# Substitutions in a nanobody designed against the flavin reductase RutF

The starting design is a 116-residue nanobody (VHH) that meets its target, the NADH-FMN oxidoreductase RutF from Pseudomonadota, with all three CDR loops and part of its framework.

Target sequence: MTETFTPGAGRERALRTAFGSFATGVTVVTCRDEKGPLGFTANSFTSVSLDPPLLLWCPAITSPRHDPYVAAHRFSVHVLEADQSDLSERFAIDARDFQGVEWSEGPEGVPQLSRCLTRFDCRHFAAHGAGDHTIVLGLVEQVTHTPGVPLVFALGAYGRFDTNI

Starting design: QVQLQESGGGLVQAGGSLRLSCAASGNGDDFAAAGWYRQAPGKEREFVAGILRSRTKYADSVKGRFTISRDNAKNTVYLQMNSLKPEDTAVYYCAAAEDPFDFDYWGQGTQVTVSS

Computed backbone of the complex, before any changes:
């Protein structure tokens, strides 16, 4: 049965469910603050522009991670492979849980995770308030890409991409 | 509408124990993750403990002393705090996430004060 509703009080979960029908990849966004490395699991990634090369992602304003990421001069966006849901859940729980994760330092000490489908190494381009989130734009300075199968999230669940339609 | 309400805070002597509770109304059994943060006066809110499914993680400063758990039947998340120190004095906030990305919901906080 088709459902039609107006967003608002009492319908927040219905709106979240509707947003979830749009399948996304899953990313881990890394940066560094004065306390050390940070990771942020996000599925709000979107490519924005080829010239200049821009992407975006959207941290929630209420997140304790928000201010460090908006303030960061540089960050790296890691598009996860299908078998990396454990890495996704690691940073969803604890932004600083780098124990046992393979990574190296990039420019300004930004963590670069050793394995992902694609890594975008970014400089902060701009940030714009958008309701209860901030849109963070990154200028892509370097891309590292390895062929593989992306981790997918849709309908409240992890999945994988299958090319056989 | 999901709302989170903390309880169980209070004044306790160093070496004592407290158990914090966080009750969720609306849809507590749909949370992918839950956690506890704390904020001491003049400091930033810091991670204390988190739980996603059966996976738990603790800040180093509380590891071995604090235990996070959940009771899905009661839509409740707990933080058992043992061997309390004056440095644990803070407002403790419950957090929850419907999807395993970042916490969407926050409680109002409960004060824990540990006297020496």
């Amino acid at each position: 049965m088709t459902e039609t509703f107006t967003p608002g009080a009492g319908r927040e979960r219905a709106l979240r469910t509707a947003f979830g029908s749009f399948a996304t990849g899953v990313t881990v966004v890394t940066c560094r603050d004065e306390k050390g490395p940070l990771g942020f699991t996000a599925n709000s990634f979107t490519s924005v522009s080829l010239d200049p090369p821009l992407l975006l992602w959207c941290p929630a304003i209420t997140s304790p991670r928000h201010d460090p990421y908006v303030a960061a001069h540089r960050f790296s966006v890691h598009v996860l492979e299908a078998d990396q849901s454990d890495l996704s859940e690691r940073f969803a729980i604890d932004a600083r849980d780098f124990q046992g994760v393979e990574w190296s330092e990039g420019p300004e000490g930004v963590p670069q995770l050793s394995r992902c489908l694609t890594r975008f190494d970014c400089r902060h381009f701009a940030a714009h308030g958008a309701g209860d989130h901030t849109i963070v734009l990154g200028l892509v300075e370097q891309v590292t890409h390895t062929p593989g199968v992306p981790l997918v999230f849709a309908l409240g669940a992890y999945g994988r991409f299958d090319t056989n339609i | 509408q999901v709302q989170l309400q903390e309880s169980g805070g209070g004044l306790v002597q160093a070496g004592g124990s407290l158990r914090l509770s966080c009750a969720a109304s609306g849809n507590g059994d749909d949370f992918a993750a839950a956690g506890w943060y704390r904020q001491a006066p003049g400091k930033e809110r810091e991670f204390v403990a988190g739980i996603l499914r059966s996976r738990t993680k603790y800040a180093d400063s509380v590891k071995g002393r604090f235990t996070i758990s959940r009771d899905n039947a009661k839509n409740t998340v707990y933080l058992q705090m043992n061997s309390l120190k004056p440095e644990d004095t803070a407002v403790y906030y419950c957090a929850a996430a419907e999807d395993p990305f970042d916490f969407d919901y926050w409680g109002q906080g409960t004060q824990v004060t540990v006297s020496s």

Numbering is sequential along each chain and follows no antibody scheme. In CDR3, binder Pro100 and Phe101 rest on the target's strands around Phe153, while nearby acidic residues pair with target Arg16 and Arg65. CDR1 lies against target Arg13, CDR2 reaches target Glu89, Ile93 and Asp94, and framework Tyr37 and Trp106 touch target Pro64.

All structures and outcomes described here are computed predictions, and none has been tested by experiment.

## 1. Glu98Asp

Against the target, Glu98Asp is a predicted improvement on the starting design. Binder Glu98 forms a salt bridge with target Arg16, whereas the shorter Asp98 bridges both Arg13 and Arg16, suggesting a better-placed charge. Binder Val2 also gains contact with Arg13 and binder Tyr105 a hydrogen bond to Arg16, although binder Asp30 loses its bridge to Arg13. Asp98 is carried forward.

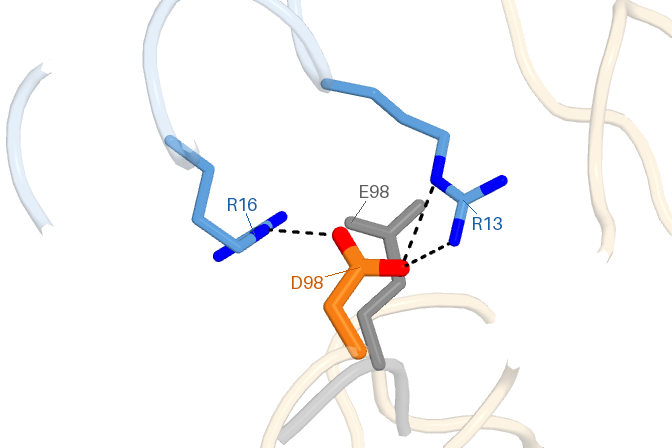
Glu98Asp beside target Arg13 and Arg16, with the old side chain gray, the new one orange and target residues blue. Only one of the repeated predictions is pictured each time, with dashes for its possible hydrogen bonds; the text goes by what most predictions agree on, which may be fewer bonds.

## 2. Phe101Ala

The model says Phe101Ala greatly weakens the interface. The binder's ring lies against target Val26, Thr41, Asn43 and Phe153, while alanine only grazes Thr41 and Asn43, probably leaving this surface unfilled. The hydrogen bond from binder Tyr105 to target Arg16 also disappears. Phe101 stays.

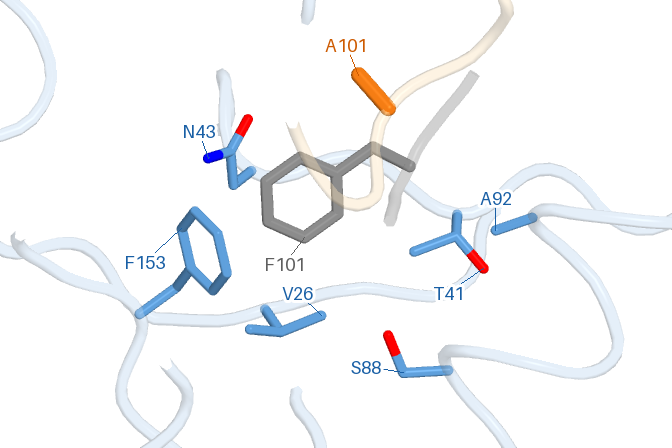
Phe101Ala with target Val26, Thr41, Asn43 and Phe153.

## 3. Phe103Tyr

Phe103Tyr is predicted to enhance affinity. In CDR3, Phe103 makes only marginal contact with target Ala92 and Ile93. Tyrosine keeps the ring and adds a hydroxyl, and its new hydrogen bond to the Ile93 backbone plausibly explains the gain. Tyr103 joins the running best.

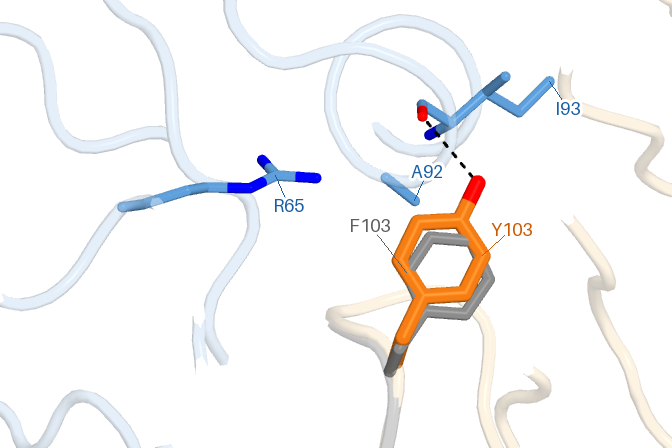
Phe103Tyr with target Arg65, Ala92 and Ile93.

## 4. Asp104Glu

With Asp104Glu, predicted binding is essentially unchanged from the running best. Either acid at this CDR3 position lies along target Arg16 and forms a salt bridge with it, so length seems to matter little. Binder Tyr103 gains contact with target Ile93, but the design is not adopted.

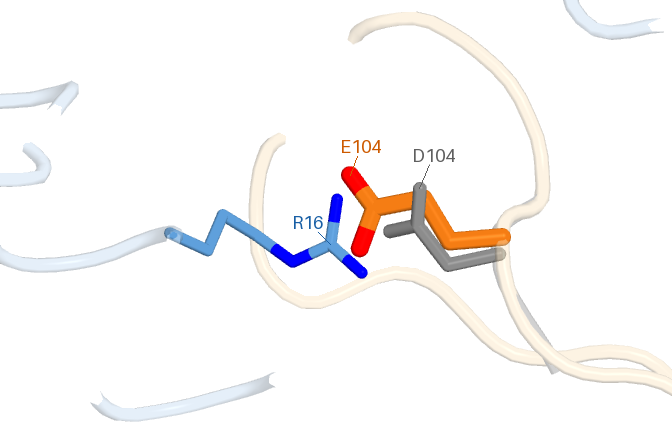
Asp104Glu with target Arg16.

## 5. Asp29Met and Pro100Tyr

In the model, Asp29Met with Pro100Tyr weakens the interface severely. In CDR1, Met29 touches target Arg13 but lacks the salt bridge and backbone hydrogen bond of Asp29. In CDR3, Tyr100 keeps proline's contact with target Phe153 but loses Tyr158. Salt bridges from binder Asp98 to target Arg13 and from binder Asp102 to target Arg65 also break, despite new contacts elsewhere. Lost charge or lost loop rigidity could be responsible, and neither substitution is kept.

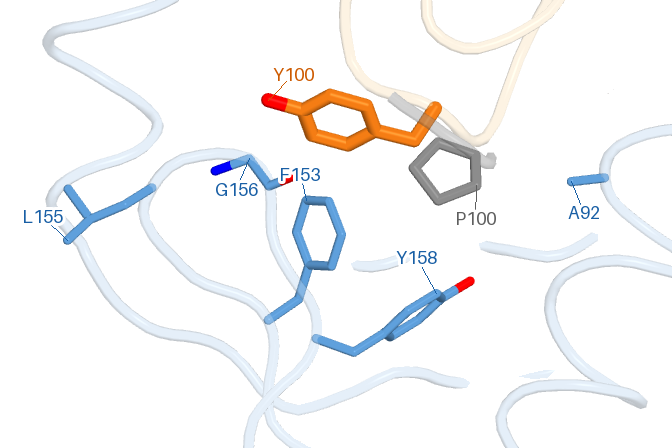
Pro100Tyr with target Phe153, Gly156 and Tyr158.

## 6. Asp99Asn

Asp99Asn is computed to be affinity-neutral. In the running best, this CDR3 residue leans on target Phe153 without forming a salt bridge, and the similarly sized asparagine does likewise. The charge appears dispensable, but Asp99 remains.

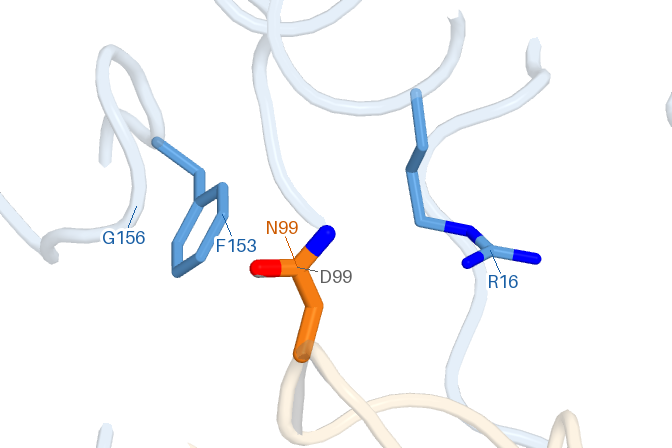
Asp99Asn with target Arg16, Phe153 and Gly156.

## 7. Ala33Leu and Asp104Glu

Together, Ala33Leu and Asp104Glu give a predicted improvement on the running best. In CDR1, Ala33 has no lasting target contact, whereas Leu33 reaches the hydrophobic helix residues Ala92 and Ile93 of the target. Binder Glu104 keeps the bridge to target Arg16, and binder Tyr103 again settles against Ile93. Because Asp104Glu alone is neutral in design 4, the leucine probably supplies the gain. Both are carried forward.

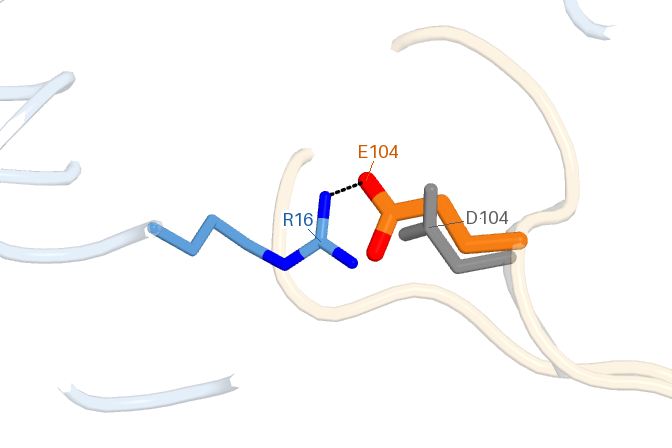
Asp104Glu in the double substitution, with target Arg16.

## 8. Gly50Arg and Tyr105Leu

The model finds a much weaker interface with Gly50Arg and Tyr105Leu. In CDR2, Gly50 only brushes target Ile93, while Arg50 forms salt bridges with target Asp86 and Glu89. In CDR3, Leu105 loses tyrosine's hydrogen bond to target Arg16. The binder shifts, giving up contacts from its Val2 and Asn27 to target Arg13 and from its Leu33 to target Ala92, while making others. The bulky arginine may force this movement, but its effect is not isolated. Both are discarded.

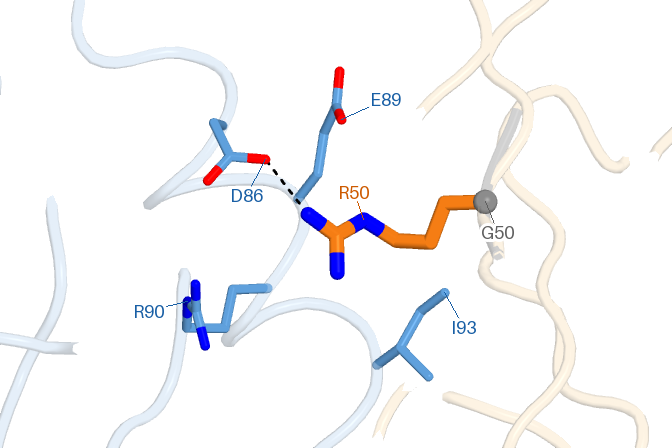
Gly50Arg with target Asp86, Glu89, Arg90 and Ile93, the old binder superimposed on the new pose.

## 9. Asp30Tyr

The expected effect of Asp30Tyr on affinity is neutral. Neither side chain at this CDR1 position engages the target consistently, and the loss of a backbone hydrogen bond between binder Asn27 and target Arg13 has no evident cost. Asp30 stays.

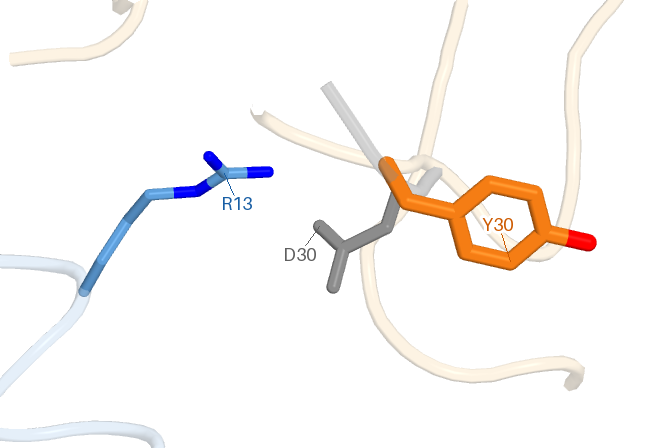
Asp30Tyr with target Arg13.

## 10. Asp30Ser and Asp102Ile

Combining Asp30Ser and Asp102Ile gives a large predicted regression from the running best. Binder Ser30 adds only a glancing contact with target Arg13. In CDR3, Ile102 still touches target Phe40 and Ser63 but cannot reproduce aspartate's hydrogen bond to Ser63 or salt bridge with Arg65. Since position 30 tolerates tyrosine, these polar losses are the likelier cause, though neither substitution is tested alone. Neither is kept.

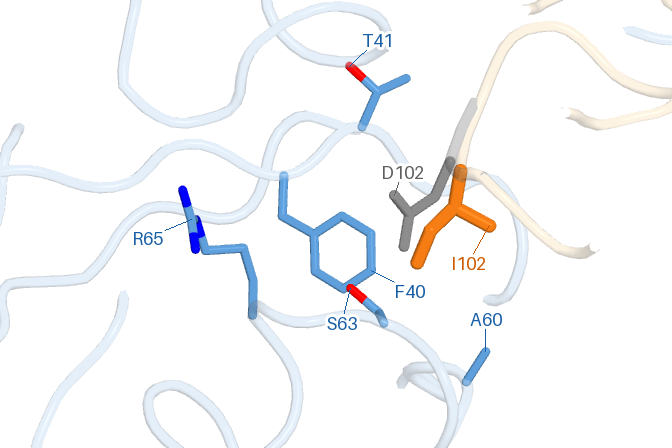
Asp102Ile with target Phe40, Ser63 and Arg65.

## 11. Arg53Tyr

The model says Arg53Tyr leaves the interface about as strong as before. This CDR2 residue trades a salt bridge with target Glu89 for simple contact with it, and binder Arg55 no longer sits close to the like-charged target Arg90. The bridge may be either compensated or unimportant. Arg53 is retained.

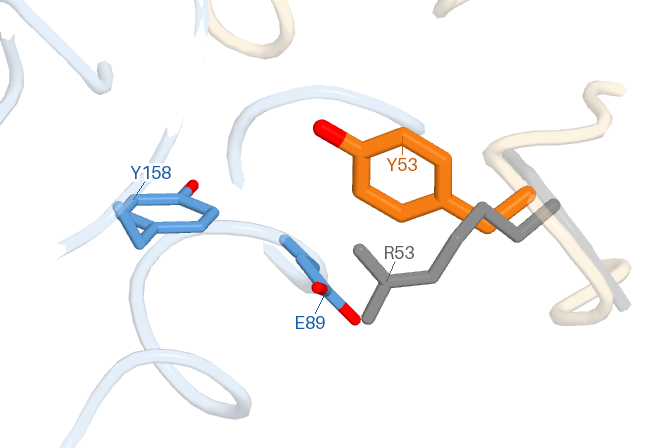
Arg53Tyr with target Glu89 and Tyr158.

## 12. Arg53Gly

Arg53Gly is predicted to be affinity-neutral. Glycine loses the bridge to target Glu89 and offers no contact in return. Together with design 11, this suggests that the bridge contributes little, as is common for charges exposed to water. The running best is unchanged.

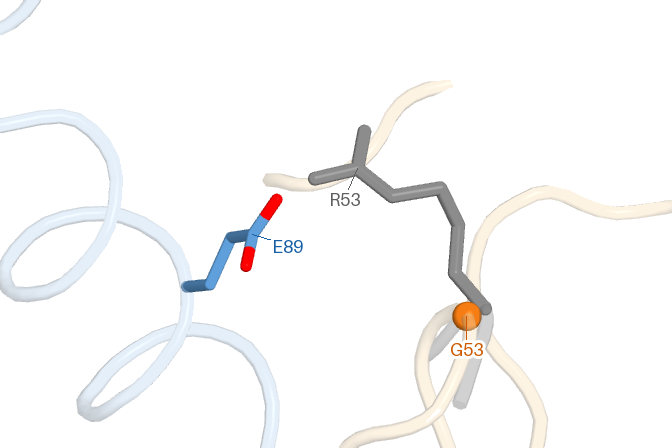
Arg53Gly with target Glu89.

## 13. Tyr105Phe

For Tyr105Phe, computed binding roughly matches the running best. Removing the hydroxyl ends the hydrogen bond to target Arg16 and leaves the ring scarcely in contact. That bond thus seems dispensable, and its loss alone is unlikely to explain design 8. Tyr105 stays.

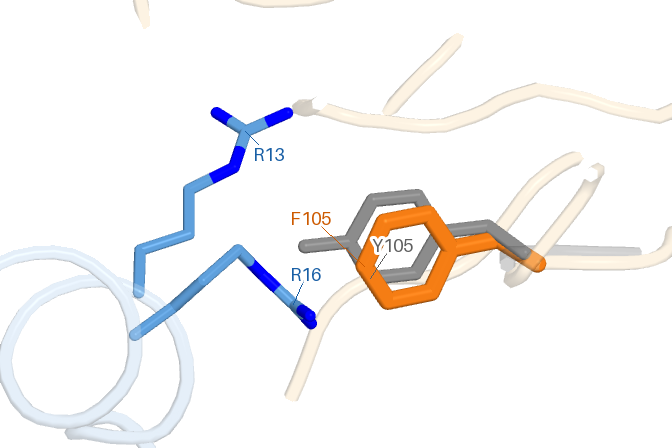
Tyr105Phe with target Arg13 and Arg16.

## 14. Thr56Ile and Glu104Asp

As modelled, Thr56Ile with Glu104Asp leaves interface strength about the same. Position 56 in CDR2 makes no sustained target contact with either side chain. Binder Asp104 lies less closely against target Arg16 but keeps the salt bridge, consistent with design 4. Neither substitution is adopted.

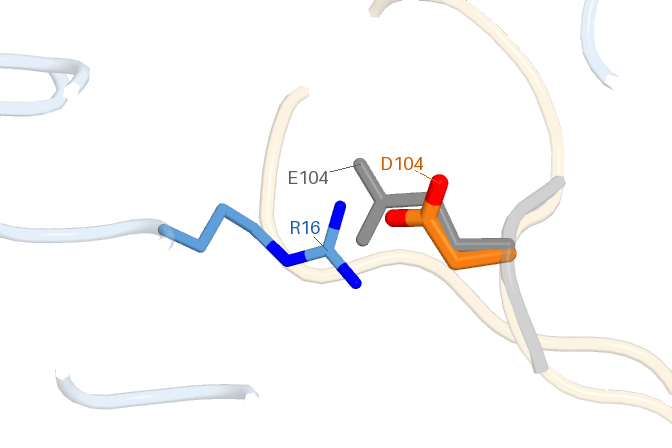
Glu104Asp with target Arg16.

## 15. Gly28Ile

Gly28Ile is expected to be affinity-neutral. Both residues at this CDR1 position merely skim target Arg13, so the added hydrophobic bulk apparently finds little to cover. Gly28 remains.

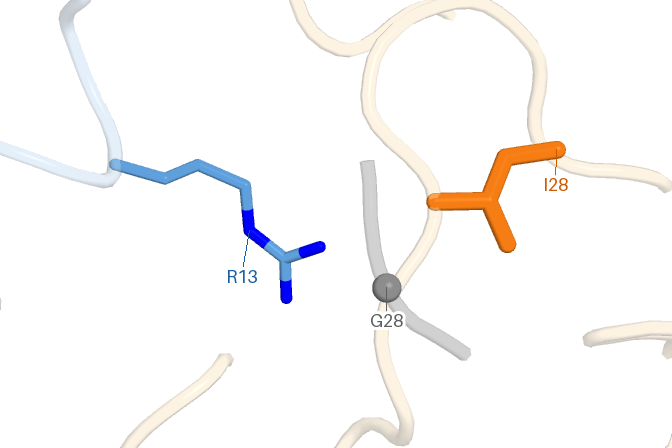
Gly28Ile with target Arg13.

## 16. Tyr103Gln

Tyr103Gln is a predicted regression from the running best. Glutamine loses tyrosine's hydrogen bond and close contact with target Ile93, and only grazes target Thr62 and Ala92. Binder Leu33, Pro100 and Asp102 lose contact with target Ala92, Tyr158 and Phe40, respectively, although CDR3 gains other contacts. The ring may therefore help position its neighbours. Tyr103 is retained.

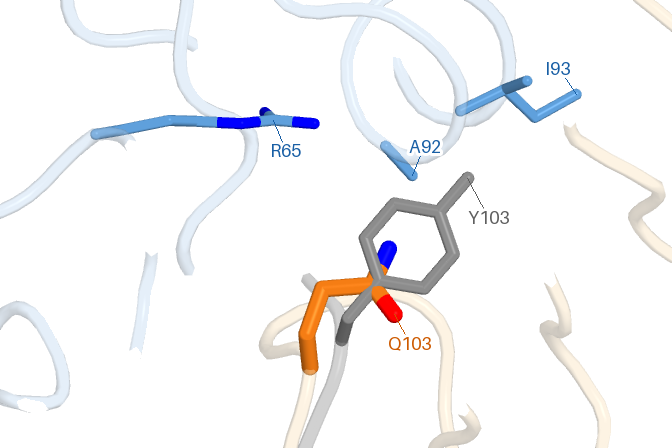
Tyr103Gln with target Arg65, Ala92 and Ile93.

## The resulting design and what the target favors

The overall best is design 7, which carries Ala33Leu, Glu98Asp, Phe103Tyr and Asp104Glu. It is predicted to be far better than the starting design, and its interface is modelled with confidence.

Final design: QVQLQESGGGLVQAGGSLRLSCAASGNGDDFALAGWYRQAPGKEREFVAGILRSRTKYADSVKGRFTISRDNAKNTVYLQMNSLKPEDTAVYYCAAADDPFDYEYWGQGTQVTVSS

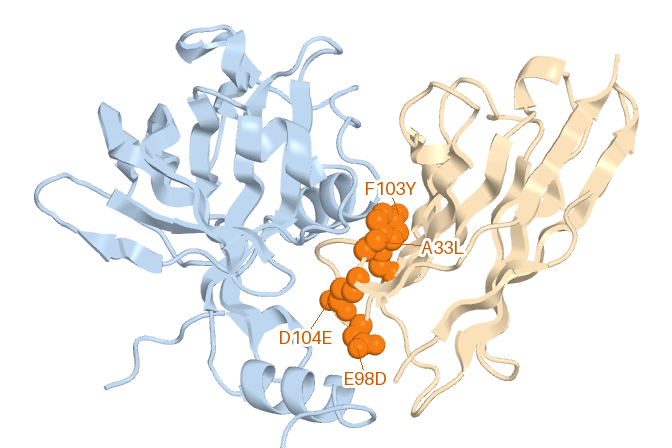
The final complex, with the target pale blue, the binder pale orange and side chains that differ from the start as orange spheres.

The predictions favor an interface carried mainly by CDR3. Binder position 101 calls for a large hydrophobic ring against the target's strands, and position 103 for a tyrosine that reaches the backbone of target Ile93. Leucine at binder position 33 appears to suit the same helix. Acidic side chains suit the target's arginines: aspartate at 98 for Arg13 and Arg16, either acid at 104 for Arg16, and probably aspartate at 102 for Arg65. Binder positions 28, 30, 53, 56, 99 and 105 each accept at least one substitution without predicted benefit.

The predictions disfavor removing the ring at binder position 101 or 103. Less certainly, because the evidence comes from paired substitutions, they also disfavor replacing binder Asp29, Pro100 or Asp102, or placing a bulky residue at 50, even one that forms new salt bridges.